Designing a nanobody against a SnoaL-like domain-containing protein

The target is a SnoaL-like domain-containing protein. The site spans helices and loops, mixing aromatic and aliphatic side chains with charged ones.

Target sequence: MVDREKAQTPEDLTRLFVERSNAGDARGVAELYEPDAVMAYPPGEVTVGRAAIEALWASVLAHRPRFTPEPPLPTLLSGDLALTSTPPSDGAGARAQVARRQPDGTWLRVLDQPEFRRP

Starting nanobody sequence: QVQLQESGGGLVQAGGSLRLSCTTSGFTSSTLFNSWFRQAPGEEREFVGAILGFFNSRDYADSVKGRFTISRDNAKNTFYLQMNSLKTEDTAVYYCARTDLKSDPKTYDVWGQGTQVTVSS

Here is the predicted structure of the unmutated complex.
């Protein structure tokens, strides 16, 4: 059993996503998502569920990309929901994620729009 | 089907700059990397650089690092190669290519037709 850091804030999810992606840890990236989470990737498609997100991200990480942190917009928080986002930059559209507070107080992603693009 | 079209090639003096464009048309949403290659006469095709369409991951051949920059405009389905401090050895036909999300690493399944860059001394 791998004992990975859990996100204590919604912003931790973005940090851990970058760290685990750069470490080649697709399982660890998928663990940042709820079991039924939805990611709008690849462009024009949706990937539903933690297992599918793991398989998708394993394919991405097989190419050994290097991710860098991006300056975020302020987090919007309402009850157990948070919206994290990144403004348009570097020729790409804005990014947004909805996270939900778990019973143990940690956070997982529920919805992930990696880039707002016209389909 | 996916098509790639390069533009912006031409003749430029050494030390000069040139910006190439690659526009994607046709149906596909699965592009993982957009890449640039070049080929001089009598040489094998050489990797120049690539950009990941998800976060801002970029990679460059050592021969062009610091001189060439890849950028994109995802709203226009276009990515670019900015070539600065050009040298005569940069003379080549430049091709853009893509890697599909589900392809093996470094497999390029769609190529453009190429654009000529000639650097004069």
């Amino acid at each position: 059993m791998v004992d990975r850091e859990k996100a204590q804030t919604p912003e931790d999810l973005t940090r851990l996503f970058v760290e685990r992606s750069n470490a080649g840890d697709a399982r660890g990236v998928a663990e940042l998502y709820e079991p039924d989470a939805v990611m709008a990737y690849p462009p024009g498609e949706v990937t539903v569920g933690r297992a599918a997100i793991e398989a998708l991200w394993a394919s991405v990480l097989a190419h050994r990309p290097r991710f860098t942190p991006e300056p975020p917009l302020p987090t919007l928080l309402s009850g157990d929901l948070a919206l994290t986002s990144t403004p348009p930059s570097d020729g790409a559209g804005a990014r947004a994620q909805v996270a939900r507070r778990q019973p143990d107080g940690t956070w997982l992603r529920v919805l992930d729009q990696p880039e707002f693009r016209r389909p | 089907q996916v098509q790639l079209q390069e533009s912006g090639g031409g003749l430029v003096q050494a030390g000069g700059s040139l910006r190439l464009s690659c526009t994607t048309s046709g149906f596909t949403s699965s592009t993982l990397f957009n890449s640039w290659f070049r080929q001089a006469p009598g040489e094998e095709r050489e990797f120049v650089g690539a950009i990941l369409g998800f976060f801002n991951s970029r990679d460059y051949a050592d021969s062009v690092k610091g001189r060439f920059t890849i950028s994109r405009d995802n709203a226009k389905n276009t990515f670019y190669l900015q070539m600065n401090s050009l040298k005569t050895e940069d003379t080549a036909v430049y091709y853009c290519a893509r890697t599909d999300l589900k392809s093996d690493p470094k497999t390029y399944d769609v190529w453009g037709q190429g654009t000529q860059v000639t650097v004069s001394s």

Numbering runs sequentially along each chain, not by an antibody scheme. Every structure and effect on binding described here is computed rather than measured. Each mutant is made from, and compared with, the current lead, initially the starting nanobody.

1. Pro105 in the binder's CDR3 rests on target Ala62. What does Pro105Tyr do? Prediction: The mutant scores below the current lead and is dropped. It cannot be placed reliably on the target, so contacts offer no explanation.

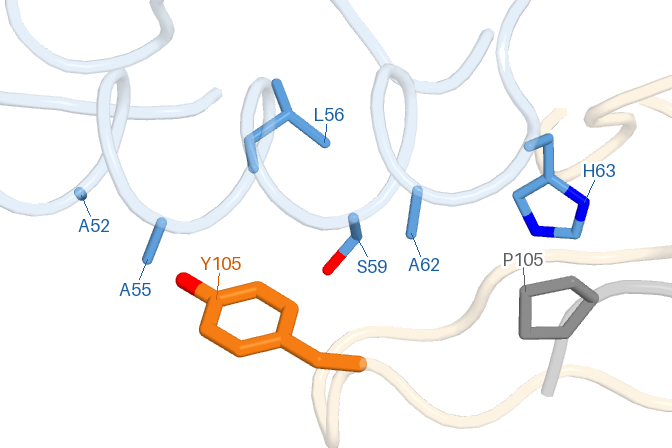
Pro105Tyr overlaid on the earlier pose near target Ala62 and His63, with the old side chain gray, the new one orange and target residues blue. Only one of the repeated predictions is pictured each time, with dashes for its possible hydrogen bonds; a bond that most other predictions lack is treated as absent in the text.

2. Thr99 in CDR3 only grazes target His63. How does Thr99Tyr fare? Prediction: It scores about level and is not kept. The ring packs against that histidine, and binder Lys102 gains a salt bridge to target Glu45, but these additions bring no evident benefit.

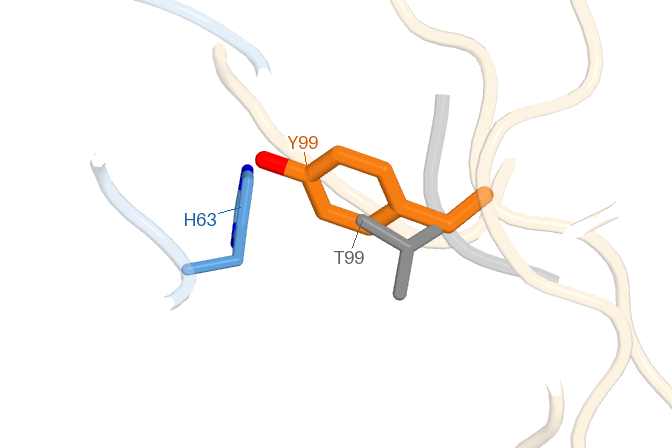
Thr99Tyr beside target His63.

3. Phe54 in CDR2 lies against target Tyr41 and Pro114. What follows from Phe54Val? Prediction: Modelled affinity rises, and this mutant becomes the current lead. Valine still meets target Tyr41, trades Pro114 for Glu115, and hydrogen-bonds through its backbone to target Arg95. The smaller side chain may let the loop settle more comfortably.

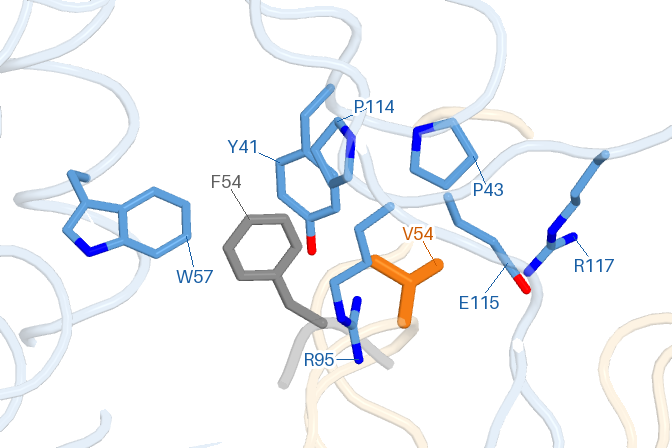
Phe54Val among target Tyr41, Arg95, Pro114 and Glu115.

4. Binder Ser30 brushes target Pro42; binder Phe55 sits among target Tyr41, Trp57, Phe67 and Pro114; and binder Ser57 touches target Phe67 while hydrogen-bonding to the Arg66 backbone. What of Ser30Thr, Phe55Leu and Ser57Asp together? Prediction: The mutant scores far below the current lead and is discarded. Asp57 adds a salt bridge to target Arg66, but Thr30 has no lasting contact and Leu55 retains only target Phe67. Lost aromatic packing is a plausible cause, though no change is isolated.

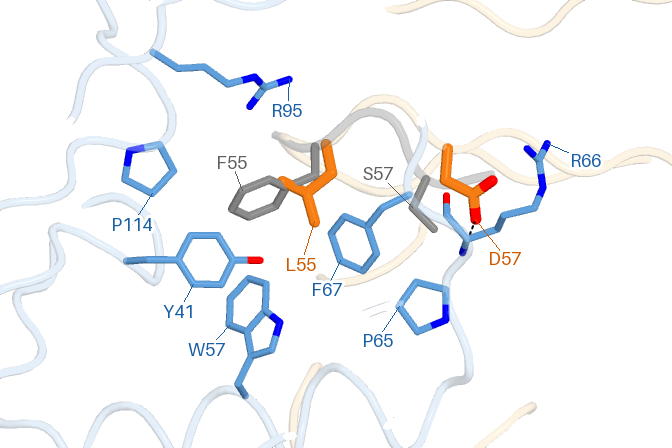
Phe55Leu and Ser57Asp near target Tyr41, Trp57, Arg66 and Phe67.

5. In the current lead, binder Pro105 just reaches target His63. What does Pro105Tyr do in this background? Prediction: Expected affinity holds about steady, so proline stays. Tyrosine lies on target Ala55 and Leu56, and its backbone hydrogen-bonds to target Ser59. Binder Asn56 loses its bond to the target's Thr68 backbone, perhaps offsetting those gains.

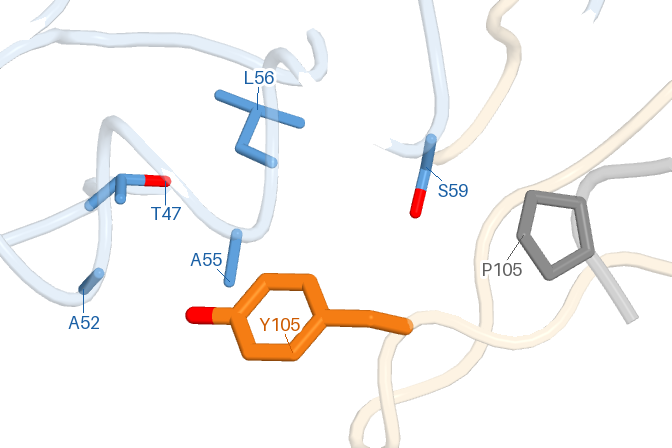
Pro105Tyr near target Ala55, Leu56 and Ser59, with the old binder overlaid on the new pose.

6. Ser29 in CDR1 touches and hydrogen-bonds to target Glu45. How does Ser29Arg compare? Prediction: The two score much alike, and serine is retained. Arginine merely skims target Pro43 and Glu45, forming no salt bridge. Binder Ser30 picks up a hydrogen bond to that glutamate, which may compensate.

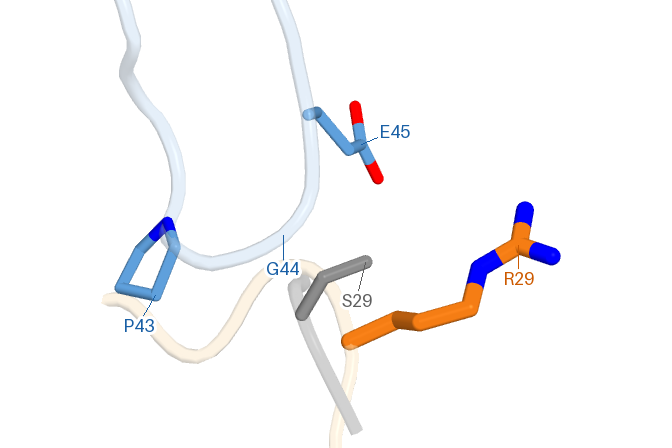
Ser29Arg beside target Pro43, Gly44 and Glu45.

7. Binder Ser29 bonds to target Glu45, binder Ser30 grazes target Pro42, and binder Ser57 meets the target's Arg66 backbone and Phe67. What happens with Ser29Trp, Ser30Gln and Ser57Trp? Prediction: The set is predicted to diminish binding and is left behind. Trp29 packs against target Pro43 and Gly44, Gln30 finds no stable partner, and binder Trp57 covers target Pro65 and Arg66. The added bulk may not repay the lost serine hydrogen bonds.

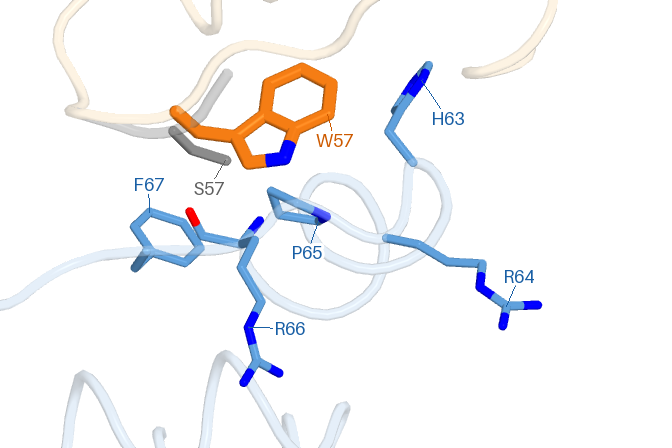
Ser57Trp alongside target Pro65, Arg66 and Phe67.

8. Leu52 in CDR2 contacts target Val60 and Phe67. Does Leu52Ile, a swap between isomers, matter? Prediction: Computed affinity falls, so leucine remains. Isoleucine leaves both partners for target Pro65. Branching nearer the backbone seems to fit this hydrophobic patch less well.

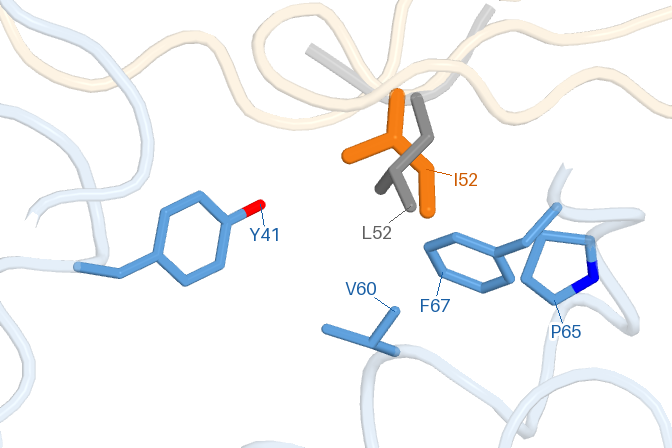
Leu52Ile among target Val60, Pro65 and Phe67.

9. Asn56 in CDR2 packs against and hydrogen-bonds to target Thr68 and Glu70. What does Asn56Arg bring? Prediction: It scores below the current lead and is set aside. Arginine forms a salt bridge with target Glu70 and bonds to the target backbone at Pro87 and Gly93, but leaves Thr68 and approaches the target's positive Arg95. Binder Arg72 also loses its salt bridge to target Asp90. Repulsion and lost contacts probably outweigh the new bonds.

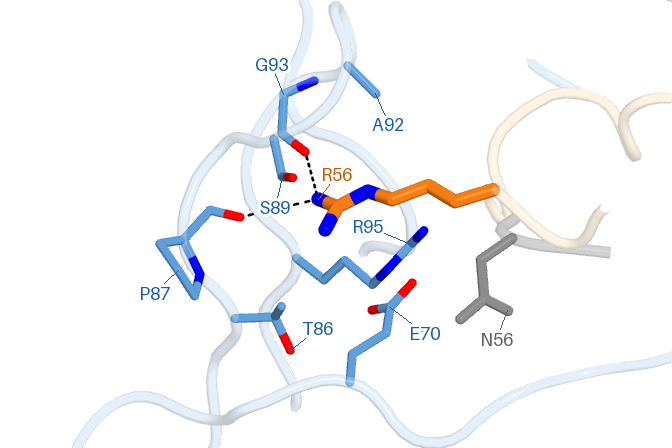
Asn56Arg near target Glu70, Pro87, Gly93 and Arg95.

10. Binder Pro105 still lightly touches target His63. What about Pro105Phe? Prediction: Binding is expected to stay much the same, and the change is not adopted. Like tyrosine, phenylalanine rests on target Ala55 and Leu56, suggesting that covering this helix is insufficient by itself.

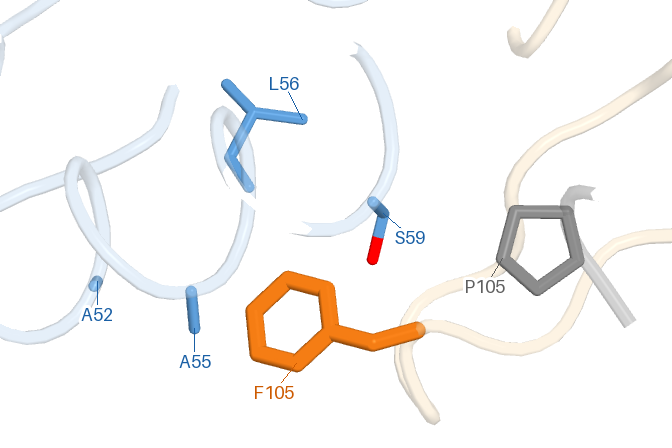
Pro105Phe near target Ala55 and Leu56, with the old binder overlaid on the new pose.

11. Given binder Thr99's faint contact with target His63, where does Thr99Leu land? Prediction: It scores roughly even with the current lead, which stands. Leucine packs on the histidine as tyrosine does, so fuller contact here appears to be worth little.

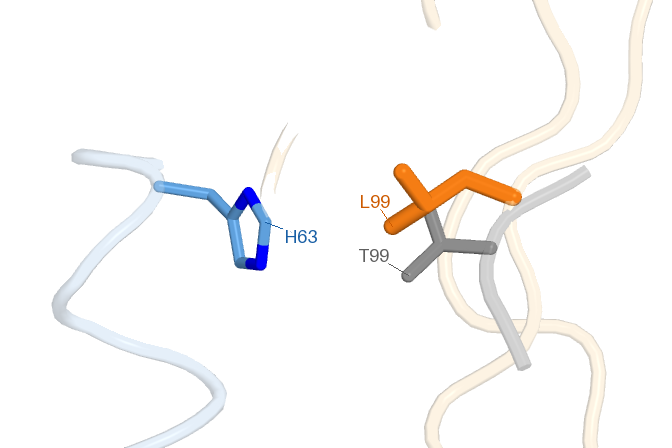
Thr99Leu beside target His63.

12. Binder Ser29 bonds to target Glu45, binder Asp100 has no persistent partner, and binder Pro105 skims target His63. What comes of Ser29Thr, Asp100Glu and Pro105Tyr? Prediction: The combination is predicted to boost binding and becomes the current lead. Tyr105 again meets target Ala55, Leu56 and Ser59, Thr29 only brushes the target loop from Pro43 to Glu45, and Glu100 remains unengaged. Binder Ser30 bonds to target Glu45, while binder Leu32 and Phe33 gain target Pro42 and Val60, respectively. Since Pro105Tyr alone is neutral in this background, one or both companions presumably contribute, perhaps by adjusting loop shape.

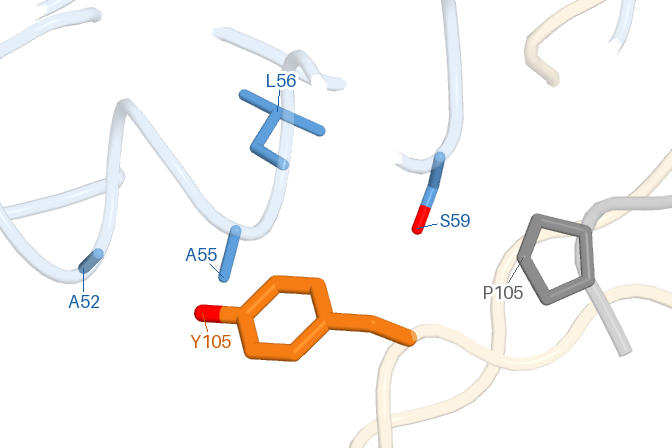
Pro105Tyr by target Ala55, Leu56 and Ser59, with the old binder overlaid on the new pose.

13. Binder Phe33 covers target Val60, His63 and Pro65; binder Val54 meets target Tyr41, Arg95 and Glu115; and binder Arg58 pairs with the target's Arg66 backbone and forms a salt bridge with its Asp90. How do Phe33Leu, Val54Leu and Arg58Gln fare? Prediction: Modelled affinity falls sharply, and none is kept. No dependable pose emerges, so the lost ring, added bulk and missing charge all remain possible causes.

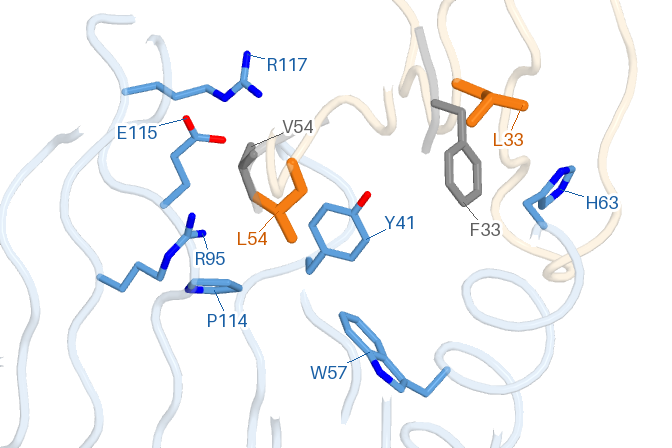
Val54Leu and Phe33Leu with target Tyr41, His63, Arg95 and Glu115.

14. Gly53 in CDR2 hardly reaches target Tyr41. What is the effect of Gly53Ser? Prediction: The mutant scores above the current lead and replaces it. Serine hydrogen-bonds to that tyrosine, while binder Thr29 settles on target Gly44 and binder Asn56 on target Asp90. A small polar side chain likely supplies a bond without crowding its neighbours.

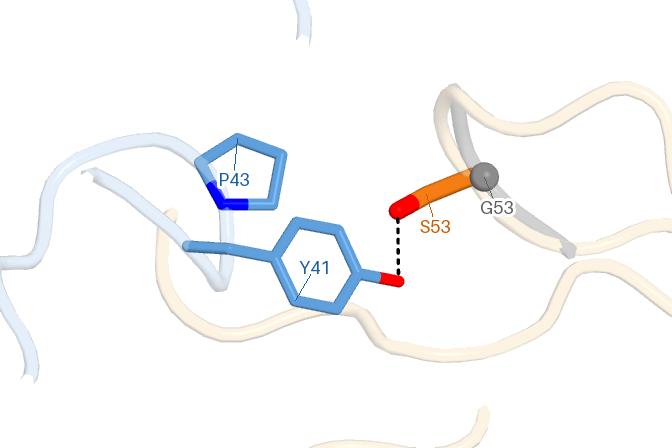
Gly53Ser beside target Tyr41 and Pro43.

15. Binder Leu32 touches target Tyr41, Pro42 and Val60, with a backbone bond to the tyrosine. Binder Asn56 and Ser57 bond to the target backbone at Thr68 and Arg66, and also contact its Phe67, Glu70 and Asp90. What do Leu32Ile, Asn56Leu and Ser57Phe do? Prediction: Together they are predicted to diminish binding greatly, and the current lead stays. Ile32 keeps only target Val60, binder Leu56 keeps only target Glu70, and Phe57 lies along target Pro65, Arg66 and Phe67. Each position loses its hydrogen bonding, which nonpolar packing apparently cannot replace, though their separate effects are unknown.

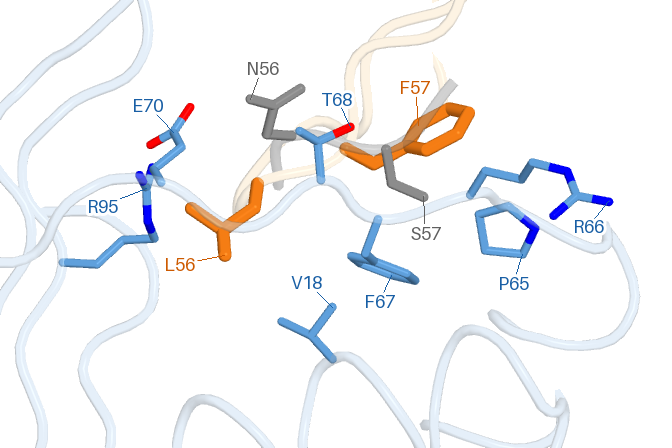
Asn56Leu and Ser57Phe along target Pro65, Arg66, Phe67, Thr68 and Glu70.

16. Binder Leu32 rests on target Tyr41, Pro42 and Val60, and binder Asn56 on target Thr68, Glu70 and Asp90. Binder Phe55 nestles among target Phe17, Met39, Tyr41, Trp57, Phe67 and Pro114. What results from Leu32Trp, Phe55Leu and Asn56Lys? Prediction: Expected affinity falls steeply, and the mutant is rejected. Its placement is too uncertain to read contacts from. Crowding, lost aromatic packing or positive charge near target Arg95 could each contribute.

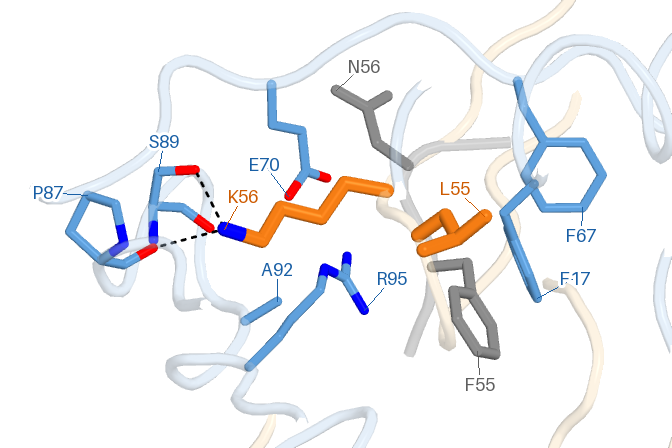
Asn56Lys and Phe55Leu with target Phe17, Phe67, Glu70 and Arg95.

The best design is mutant 14, carrying Ser29Thr, Gly53Ser, Phe54Val, Asp100Glu and Pro105Tyr. It scores far above the starting nanobody, and its interface is modelled with confidence.

Final sequence: QVQLQESGGGLVQAGGSLRLSCTTSGFTTSTLFNSWFRQAPGEEREFVGAILSVFNSRDYADSVKGRFTISRDNAKNTFYLQMNSLKTEDTAVYYCARTELKSDYKTYDVWGQGTQVTVSS

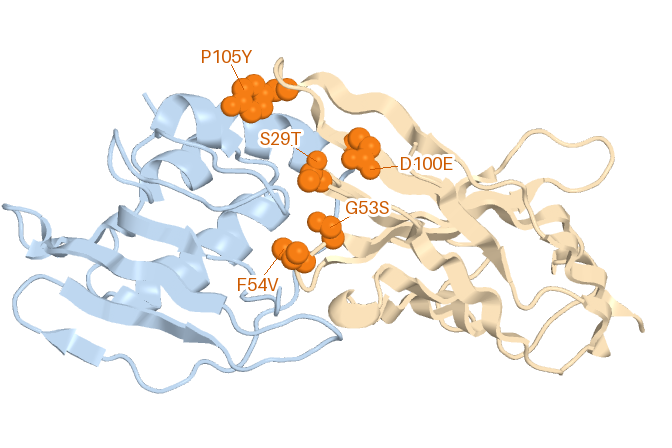
The final complex, with the target pale blue, the binder pale orange and side chains that differ from the start as orange spheres.

What, then, does this target want? The predictions favor a closely fitted CDR2: leucine at 52 against target Val60 and Phe67, a small hydrogen-bonding residue at 53 and a compact valine at 54 beside target Tyr41. They also favor keeping binder Phe55 in the aromatic cluster and small polar residues at 56 and 57 along the target backbone, although the evidence for 55 and 57 comes from combined changes.

Around that core, the favored design keeps hydrophobic Leu32 and Phe33 on target Val60, and positive Arg58 and Arg72 on target Asp90. Binder Tyr105 features in a predicted gain only alongside other changes, and enlarging position 99 adds little. The predictions argue against isoleucine at 52, positive charge at 56, and combinations that shrink Phe55 or trade hydrogen bonds for hydrophobic bulk.